# Mutations in a nanobody designed against a Pedobacter Rieske protein

A surface of exposed backbone and acidic side chains is a demanding place to bind, because polar groups that give up water need well-placed partners in return. The site considered here, on a Rieske (2Fe-2S) protein from Pedobacter, combined such loops with short strands bearing a tryptophan and an arginine. The binder was a nanobody (VHH) of 125 residues. All structures and effects were computed, by comparing how predicted interfaces scored, and none was measured.

Target sequence: MQWIKVLDYLPEPESMVQIKVYHKKINITQYQHQFYAFASKCPHAGADLSSAWCEEGYIICPIHRYGYCLKTGKGKIGQGDYLRTYPLKIEDNGVLSK

Starting nanobody: QVQLQESGGGLVQAGGSLRLSCAASGRTSSIFRMGWFRKAPGKEREFVAAINLGRDRIYYADSVKGRFAFSRDNAKNTVYLQMNSLKPEDTAVYYCVARKTNVVNTDERDPNAYWGQGTQVTVSS

Folding the sequences together gives this model.
Amino acid sequence: MQWIKVLDYLPEPESMVQIKVYHKKINITQYQHQFYAFASKCPHAGADLSSAWCEEGYIICPIHRYGYCLKTGKGKIGQGDYLRTYPLKIEDNGVLSK
Amino acid sequence: QVQLQESGGGLVQAGGSLRLSCAASGRTSSIFRMGWFRKAPGKEREFVAAINLGRDRIYYADSVKGRFAFSRDNAKNTVYLQMNSLKPEDTAVYYCVARKTNVVNTDERDPNAYWGQGTQVTVSS
Repeated sequence: MQWIKVLDYLPEPESMVQIKVYHKKINITQYQHQFYAFASKCPHAGADLSSAWCEEGYIICPIHRYGYCLKTGKGKIGQGDYLRTYPLKIEDNGVLSK
Repeated sequence: QVQLQESGGGLVQAGGSLRLSCAASGRTSSIFRMGWFRKAPGKEREFVAAINLGRDRIYYADSVKGRFAFSRDNAKNTVYLQMNSLKPEDTAVYYCVARKTNVVNTDERDPNAYWGQGTQVTVSS
């Protein structure tokens, strides 16, 4: 897989940008001046993460308040699940992923 | 459906202040995120400030942080942008936007976004 430019701008703080990359739908967010990419659906019940928010380094699903580490995708203690994350690069005012 | 009406724009000298207002009407209980964007001639639309209403957290663009203050009045369904220490580069049409989700995609029309008509702010040097 090659790096492709998926955005020509940087996401607003703690907002979600939903895009397709190689036929997968991903979310990109900015948290504390860092950028993260993750799957668009919560792994617990498949809820769309369009209303999710960032809290203490986690992305929080609004339906059941399950949380996933932004850096690793690992669920909080007791969840036993993972949210898929994706590689990102920041170049100029653009975002690349693969 | 949500309707937004901006007001408070005008002409001001550099170093001055203006307060923008955005009154929301219609199905306002469905609003998740509200914000301000600006568009200057020859430039791309630029994020200024936003709030996630459920989280009561306010975010600013670096270019305005410390000079602009975003606030809201829930009883009036109105948000405000207090703009202080204005500079000529702040000259733009300022738009209020309301969104039903936290998704902000500027590459395509967002069906969950409602835009105001814009209010002109002109800062003379």

Numbering is sequential along each chain and follows no antibody scheme. In the starting model, the binder's CDR1, CDR2 and framework residues Phe37 and Phe47 gathered around the target's Glu12–Ser15 loop, while CDR3 lay between target Met16 and the Ser50–Ala52 loop. Each candidate was made by mutating the running best, initially this design, and was compared with it.

## Thr101→Ser and Val103→Leu

With Thr101→Ser and Val103→Leu in CDR3, predicted binding was essentially unchanged. Ser101 gave up threonine's marginal contact with target Ser50 and Ser51. Leu103 still rested against target Gln18 but no longer against Ser50, while binder Val104 gained contact with target Val17. These small shifts may have cancelled out, and neither mutation was kept.

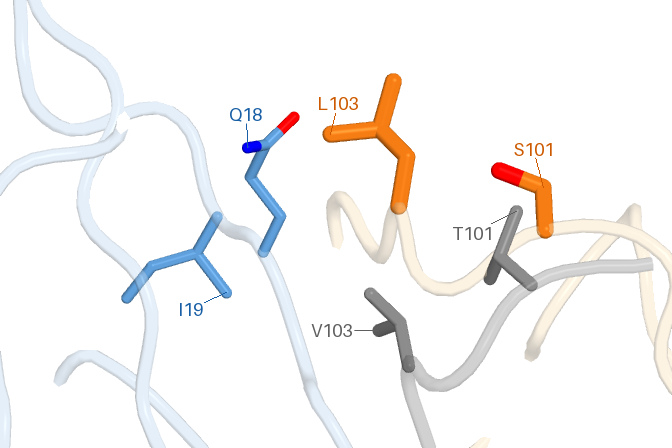
Val103→Leu and Thr101→Ser near target Gln18 and Ile19, with old side chains in gray, new ones in orange and target residues in blue. These views use one predicted model apiece and draw its polar contacts as dashes; the text counts only contacts that most of the models share.

## Arg33→Ile and Asn52→Ile

The candidate carrying Arg33→Ile in CDR1 and Asn52→Ile in CDR2 was expected to be a far weaker binder, and could not be placed reliably. Arg33 had formed a salt bridge with target Glu12, hydrogen-bonded to the backbone of Pro13 and Glu14, and lain against Ser15. Isoleucine supplies neither the charge nor the donors. Asn52 had only grazed target Glu14, making arginine's loss the likelier cause, though the pair was not separated.

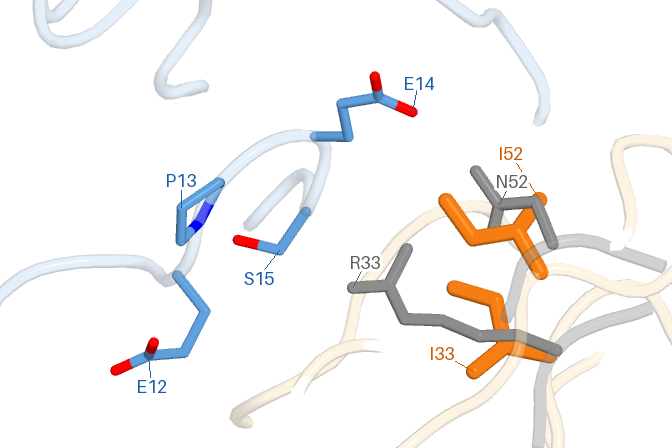
Arg33→Ile and Asn52→Ile beside target Glu12, Pro13, Glu14 and Ser15.

## Arg33→Ser and Thr101→Val

Predicted binding was much weaker with Arg33→Ser and Thr101→Val, and no dependable pose emerged. Serine is polar, but too short to span the target's Glu12–Ser15 loop as arginine had. Valine also removed a hydroxyl near target Ser50 and Ser51, although that contact had been slight.

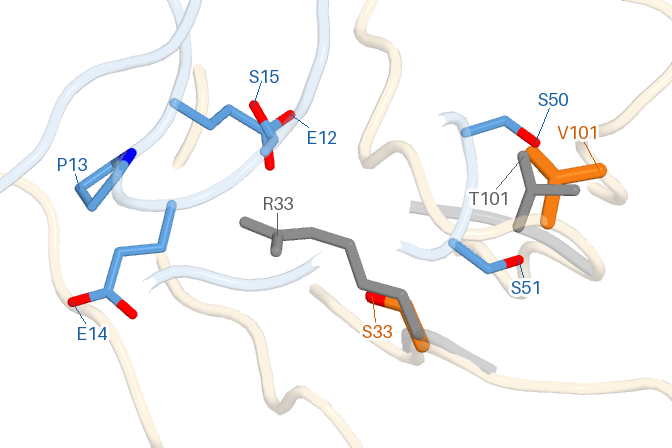
Arg33→Ser and Thr101→Val overlaid on the earlier pose, with target Glu12–Ser15, Ser50 and Ser51.

## Val104→Tyr and Asn105→Asp

Together, Val104→Tyr and Asn105→Asp in CDR3 were expected to reduce affinity sharply. Val104 had paired its backbone with target Met16, and Asn105 had brushed Gln18. The candidate had no trustworthy pose, so the cause could only be inferred: a bulky ring may have disturbed the pairing, or an added carboxylate may have suited this acidic site poorly.

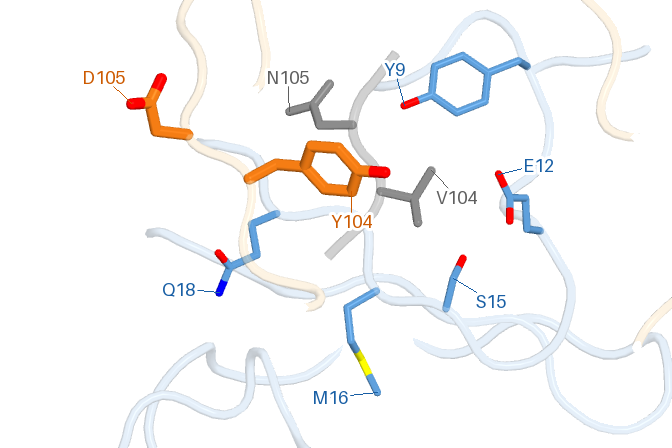
Val104→Tyr and Asn105→Asp overlaid on the earlier pose, near target Glu12, Ser15, Met16 and Gln18.

## Gly54→Arg and Lys100→Glu

Gly54→Arg in CDR2 with Lys100→Glu in CDR3 was superior by the score and became the running best. Neither position touched the target consistently before or after, so direct contacts did not explain the gain. Altered loop conformation or charge distribution was possible, and neither mutation could be credited alone.

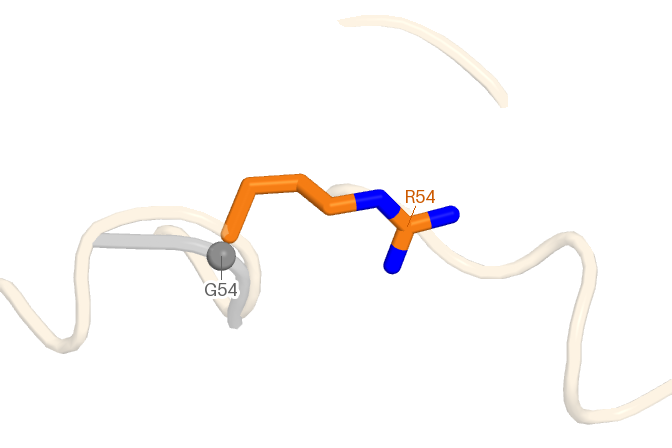
Gly54→Arg, with no target residue near enough to be shown.

## Phe32→Val and Thr106→Ile

Introducing Phe32→Val in CDR1 and Thr106→Ile in CDR3 gave an expected weaker binder. Valine failed to reach target Ser51, where the phenyl ring had rested. Ile106 stayed against target Tyr9 but lacked the backbone hydrogen bond that Thr106 had made to it. Binder Arg33 and Asn102 also lost hydrogen bonds to the backbone of target Glu14 and Ser50, respectively, suggesting that the loosening had spread.

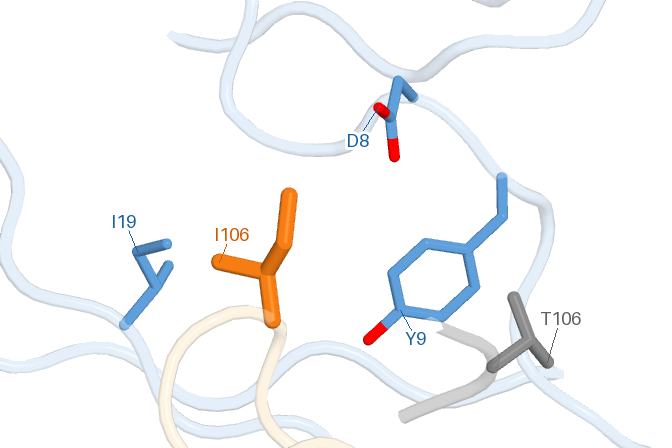
Thr106→Ile near target Asp8, Tyr9 and Ile19, with the old binder overlaid on the new pose.

## Arg33→Lys and Asn102→Ile

The combination of Arg33→Lys and Asn102→Ile was far inferior by the score and yielded no credible complex. In CDR3, Asn102 had hydrogen-bonded through its side chain to the backbone of target Glu14 and Ala52, and through its main chain to Met16 and Ser50. Isoleucine has no amide to bridge those loops, while lysine keeps arginine's charge without its broad array of donors. Either loss could have been responsible.

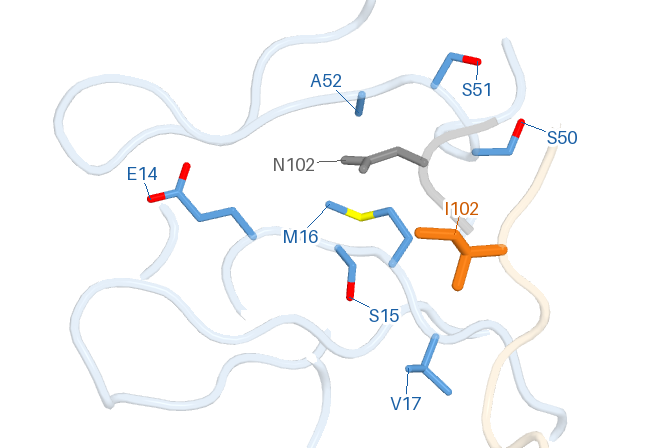
Asn102→Ile overlaid on the earlier pose, among target Glu14–Val17 and Ser50–Ala52.

## Arg55→Gly and Val104→Ala

Arg55→Gly in CDR2, paired with Val104→Ala, made predicted binding far weaker and left the pose unresolved. In the running best, binder Arg55 had lain on target Trp53 and formed a salt bridge with target Glu55, despite the like charge of target Arg65 nearby. Val104 had nestled against target Glu12 and Ser15. Both truncations presumably removed useful packing.

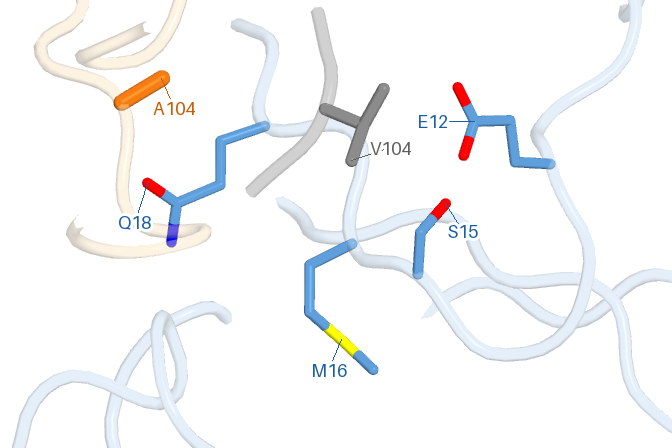
Val104→Ala overlaid on the earlier pose, with target Glu12, Ser15, Met16 and Gln18.

## Arg55→Pro and Val104→Ile

A large reduction in affinity was expected from Arg55→Pro with Val104→Ile. Proline still touched target Trp53 but could not pair with target Glu55. Ile104 preserved the backbone bond to target Met16 while losing contact with Glu12 and Ser15. The binder shifted, drawing its Phe32 off target Ser51 and its Tyr59 off Pro13, and a new salt bridge from binder Arg99 to target Glu12 did not compensate. Proline's rigidity or isoleucine's extra bulk may have forced the move.

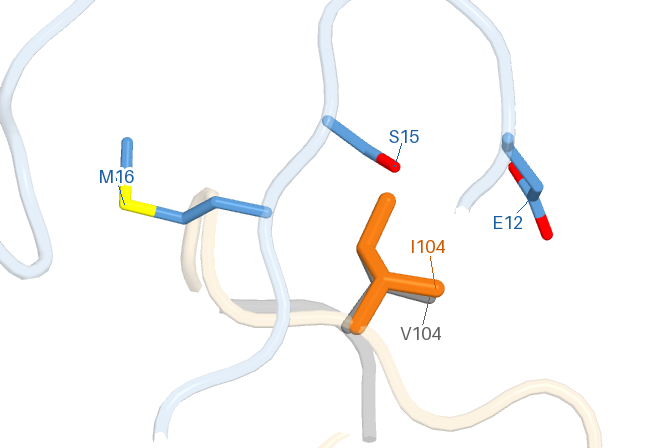
Val104→Ile beside target Glu12, Ser15 and Met16.

## Asn52→Phe

On its own, Asn52→Phe produced a candidate expected to be a much weaker binder, with no reliable pose. Asn52 had made only glancing contact with target Trp53, so lost contacts explained little. The position may have lacked room for a ring, or the amide may have helped shape CDR2.

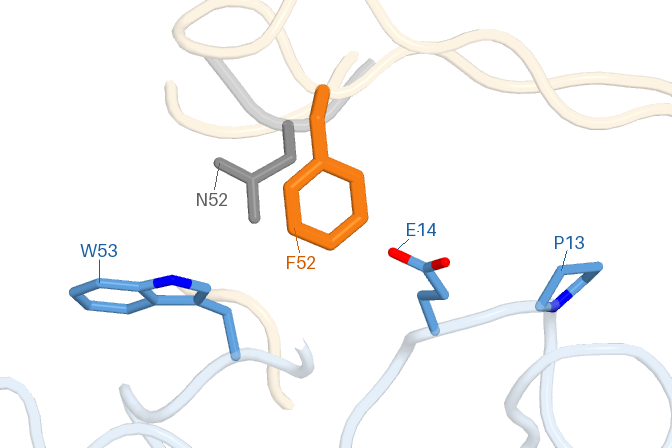
Asn52→Phe near target Pro13, Glu14 and Trp53.

## Ser30→Gly and Phe32→Tyr

Predicted binding was weaker after Ser30→Gly and Phe32→Tyr in CDR1. Position 30 made no lasting target contact in either form. Tyr32 hydrogen-bonded to the backbone of target Met16 in place of phenylalanine's packing on Ser51. Meanwhile, binder Asn102 lost its bonds to target Ser50 and Ala52, and Arg33 its bond to target Glu14. The new hydrogen bond seemed to come at the expense of established ones.

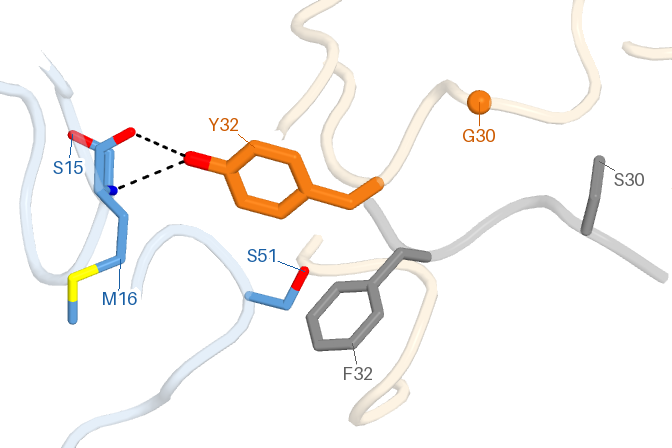
Phe32→Tyr and Ser30→Gly, with target Ser15, Met16 and Ser51.

## Val104→Tyr

Val104→Tyr alone was inferior by the score. Tyrosine retained valine's contacts and added a hydrogen bond to target Glu12, packing on Val17 and backbone pairing with Gln18. However, binder Phe32 and Thr101 came away from target Ser51 and Ser50, and Arg33 lost its bond to the target Glu14 backbone. The ring apparently improved its own surroundings while unseating other parts of the interface.

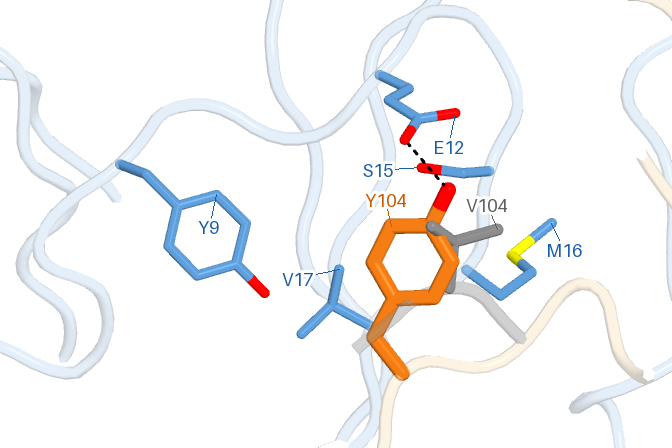
Val104→Tyr among target Tyr9, Glu12, Ser15, Met16 and Val17.

## Asn52→Asp and Tyr59→Arg

The CDR2 pair Asn52→Asp and Tyr59→Arg was expected to reduce affinity greatly. Tyr59 had covered target Pro13 and Glu14 and hydrogen-bonded to the latter. Arg59 made a salt bridge with that glutamate but left the proline, and Asp52 had no stable target contact. The pose moved, with new bonds including one from binder Asp62 to target His33, but binder Phe32 left target Ser51 and binder Arg55 parted from target Glu55. Complementary charge was evidently insufficient in this combination.

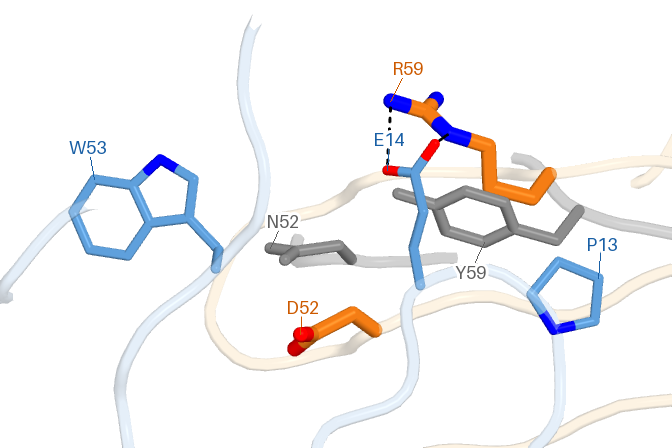
Tyr59→Arg and Asn52→Asp near target Pro13, Glu14 and Trp53.

## Asn102→Asp

With the single mutation Asn102→Asp, predicted binding was far weaker and no convincing pose remained. Aspartate has nearly the shape of asparagine but replaces the donor NH2 with a charged oxygen. Facing the backbone of target Glu14 and Ala52, it probably set acceptors against carbonyl acceptors, implying that this position needed a donor.

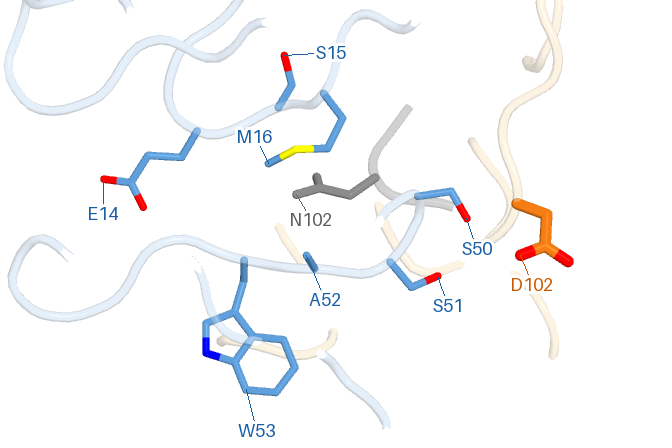
Asn102→Asp overlaid on the earlier pose, between target Glu14–Met16 and Ser50–Trp53.

## Asp56→Gly

Asp56→Gly in CDR2 was expected to enhance affinity and was carried into the running best. Neither residue contacted the target persistently, so the benefit appeared indirect. Glycine may have eased the loop's turn, or removing a negative charge may have helped near the acidic surface.

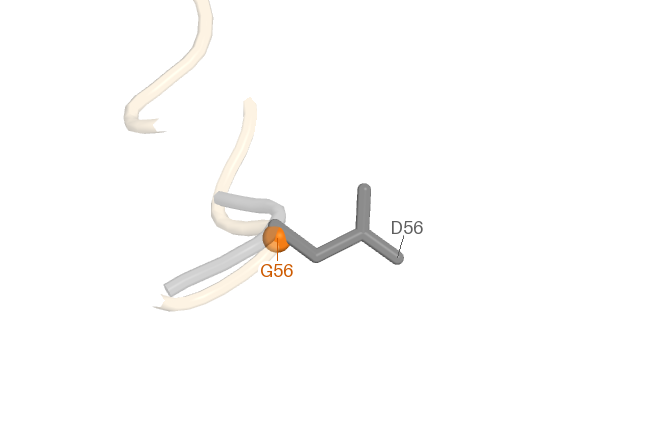
Asp56→Gly, which had no target residue close enough to draw.

## Phe32→Ser and Arg33→Lys

Combining Phe32→Ser and Arg33→Lys gave a candidate far inferior by the score, whose placement was uncertain. It lacked both the ring that had met target Ser51 and the guanidinium that had joined target Glu12 to the Pro13 and Glu14 backbone. A positive charge at position 33 again failed to sustain the interface, although lysine was never examined alone.

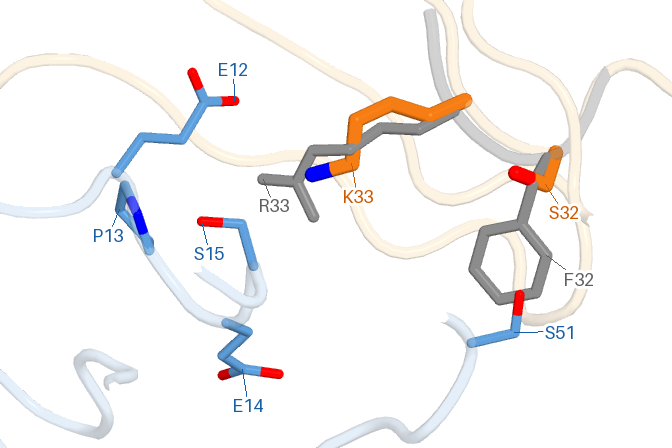
Arg33→Lys and Phe32→Ser overlaid on the earlier pose, with target Glu12–Ser15 and Ser51.

## Val104→Tyr in the Gly56 background

Applied to the updated running best, Val104→Tyr was expected to give a far weaker binder. This time the pose changed, and tyrosine merely skimmed target Gln18, abandoning valine's packing on Glu12 and Ser15 and its pairing with Met16. Binder Phe32 and Thr101 again lost their contacts, and a new salt bridge from binder Arg109 to target Asp8 did not make up the deficit. Both backgrounds suggested that the ring was too large for this arrangement.

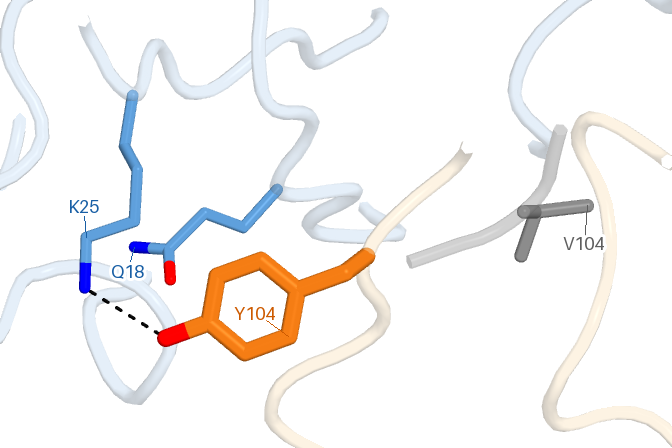
Val104→Tyr with target Gln18 and Lys25, the old binder being overlaid on the new pose.

## Arg55→Ile and Val103→Leu

Predicted binding was stronger with Arg55→Ile and Val103→Leu, and this candidate became the running best. Ile55 maintained packing on target Trp53 without a charge beside target Arg65. Binder Arg54 now reached target Trp53 and the Pro62 backbone, though it came close to Arg65 itself. Leu103 kept valine's contacts with target Gln18 and Ser50 and extended to Met16 and Val17. Broader nonpolar packing plausibly helped, but neither mutation was isolated, and leucine had brought no net gain earlier alongside Thr101→Ser.

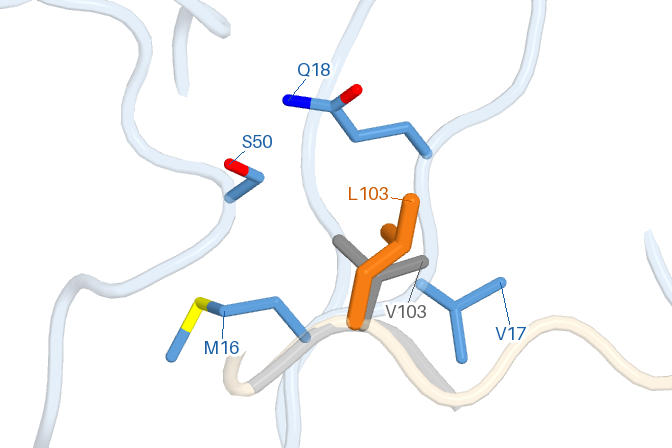
Val103→Leu against target Met16, Val17, Gln18 and Ser50.

## The resulting design

The best design overall carried Gly54→Arg, Arg55→Ile, Asp56→Gly, Lys100→Glu and Val103→Leu. Its predicted binding was far stronger than that of the starting nanobody, and its interface was modelled with moderate confidence.

Final sequence: QVQLQESGGGLVQAGGSLRLSCAASGRTSSIFRMGWFRKAPGKEREFVAAINLRIGRIYYADSVKGRFAFSRDNAKNTVYLQMNSLKPEDTAVYYCVARETNLVNTDERDPNAYWGQGTQVTVSS

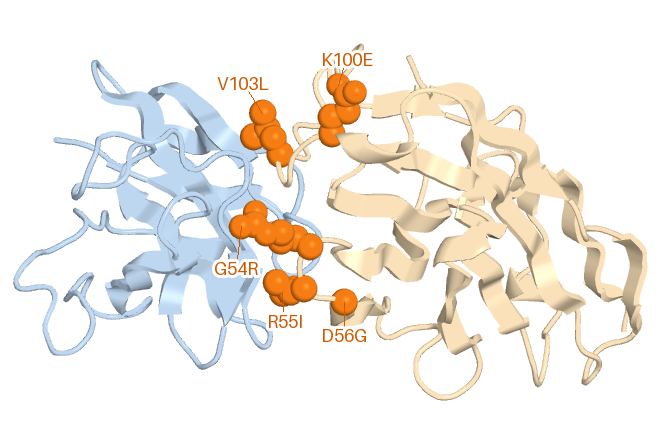
The whole final complex, with the target in pale blue, the binder in pale orange and side chains differing from the start as orange spheres.

## What the predictions favored at this site

The predictions favored precisely placed donors for the target's exposed backbone. Binder Arg33 engaged target Glu12 and the adjoining loop, while Asn102 linked that loop to target Ala52. Every candidate altering either residue lost a reliable pose, although only Asn102→Asp did so as a single mutation. Binder Arg57 and Tyr59 served target Glu14, and framework Phe37 and Phe47, which were never varied, lay against target Glu12.

Around this polar core, the models preferred nonpolar side chains of suitable size: Phe32 on target Ser51, a compact Val104 that preserved backbone pairing with target Met16, and, in combination, Ile55 on target Trp53 with Leu103 along target Met16–Gln18. Thr106 held the edge at target Tyr9, and glycine was preferred to aspartate at binder position 56.

The predictions argued against a carboxylate at binder position 102, phenylalanine at 52 and tyrosine at 104. They also disfavored adding a hydrogen bond or salt bridge when it came with the loss of the binder's hold on target Ser50 and Ser51.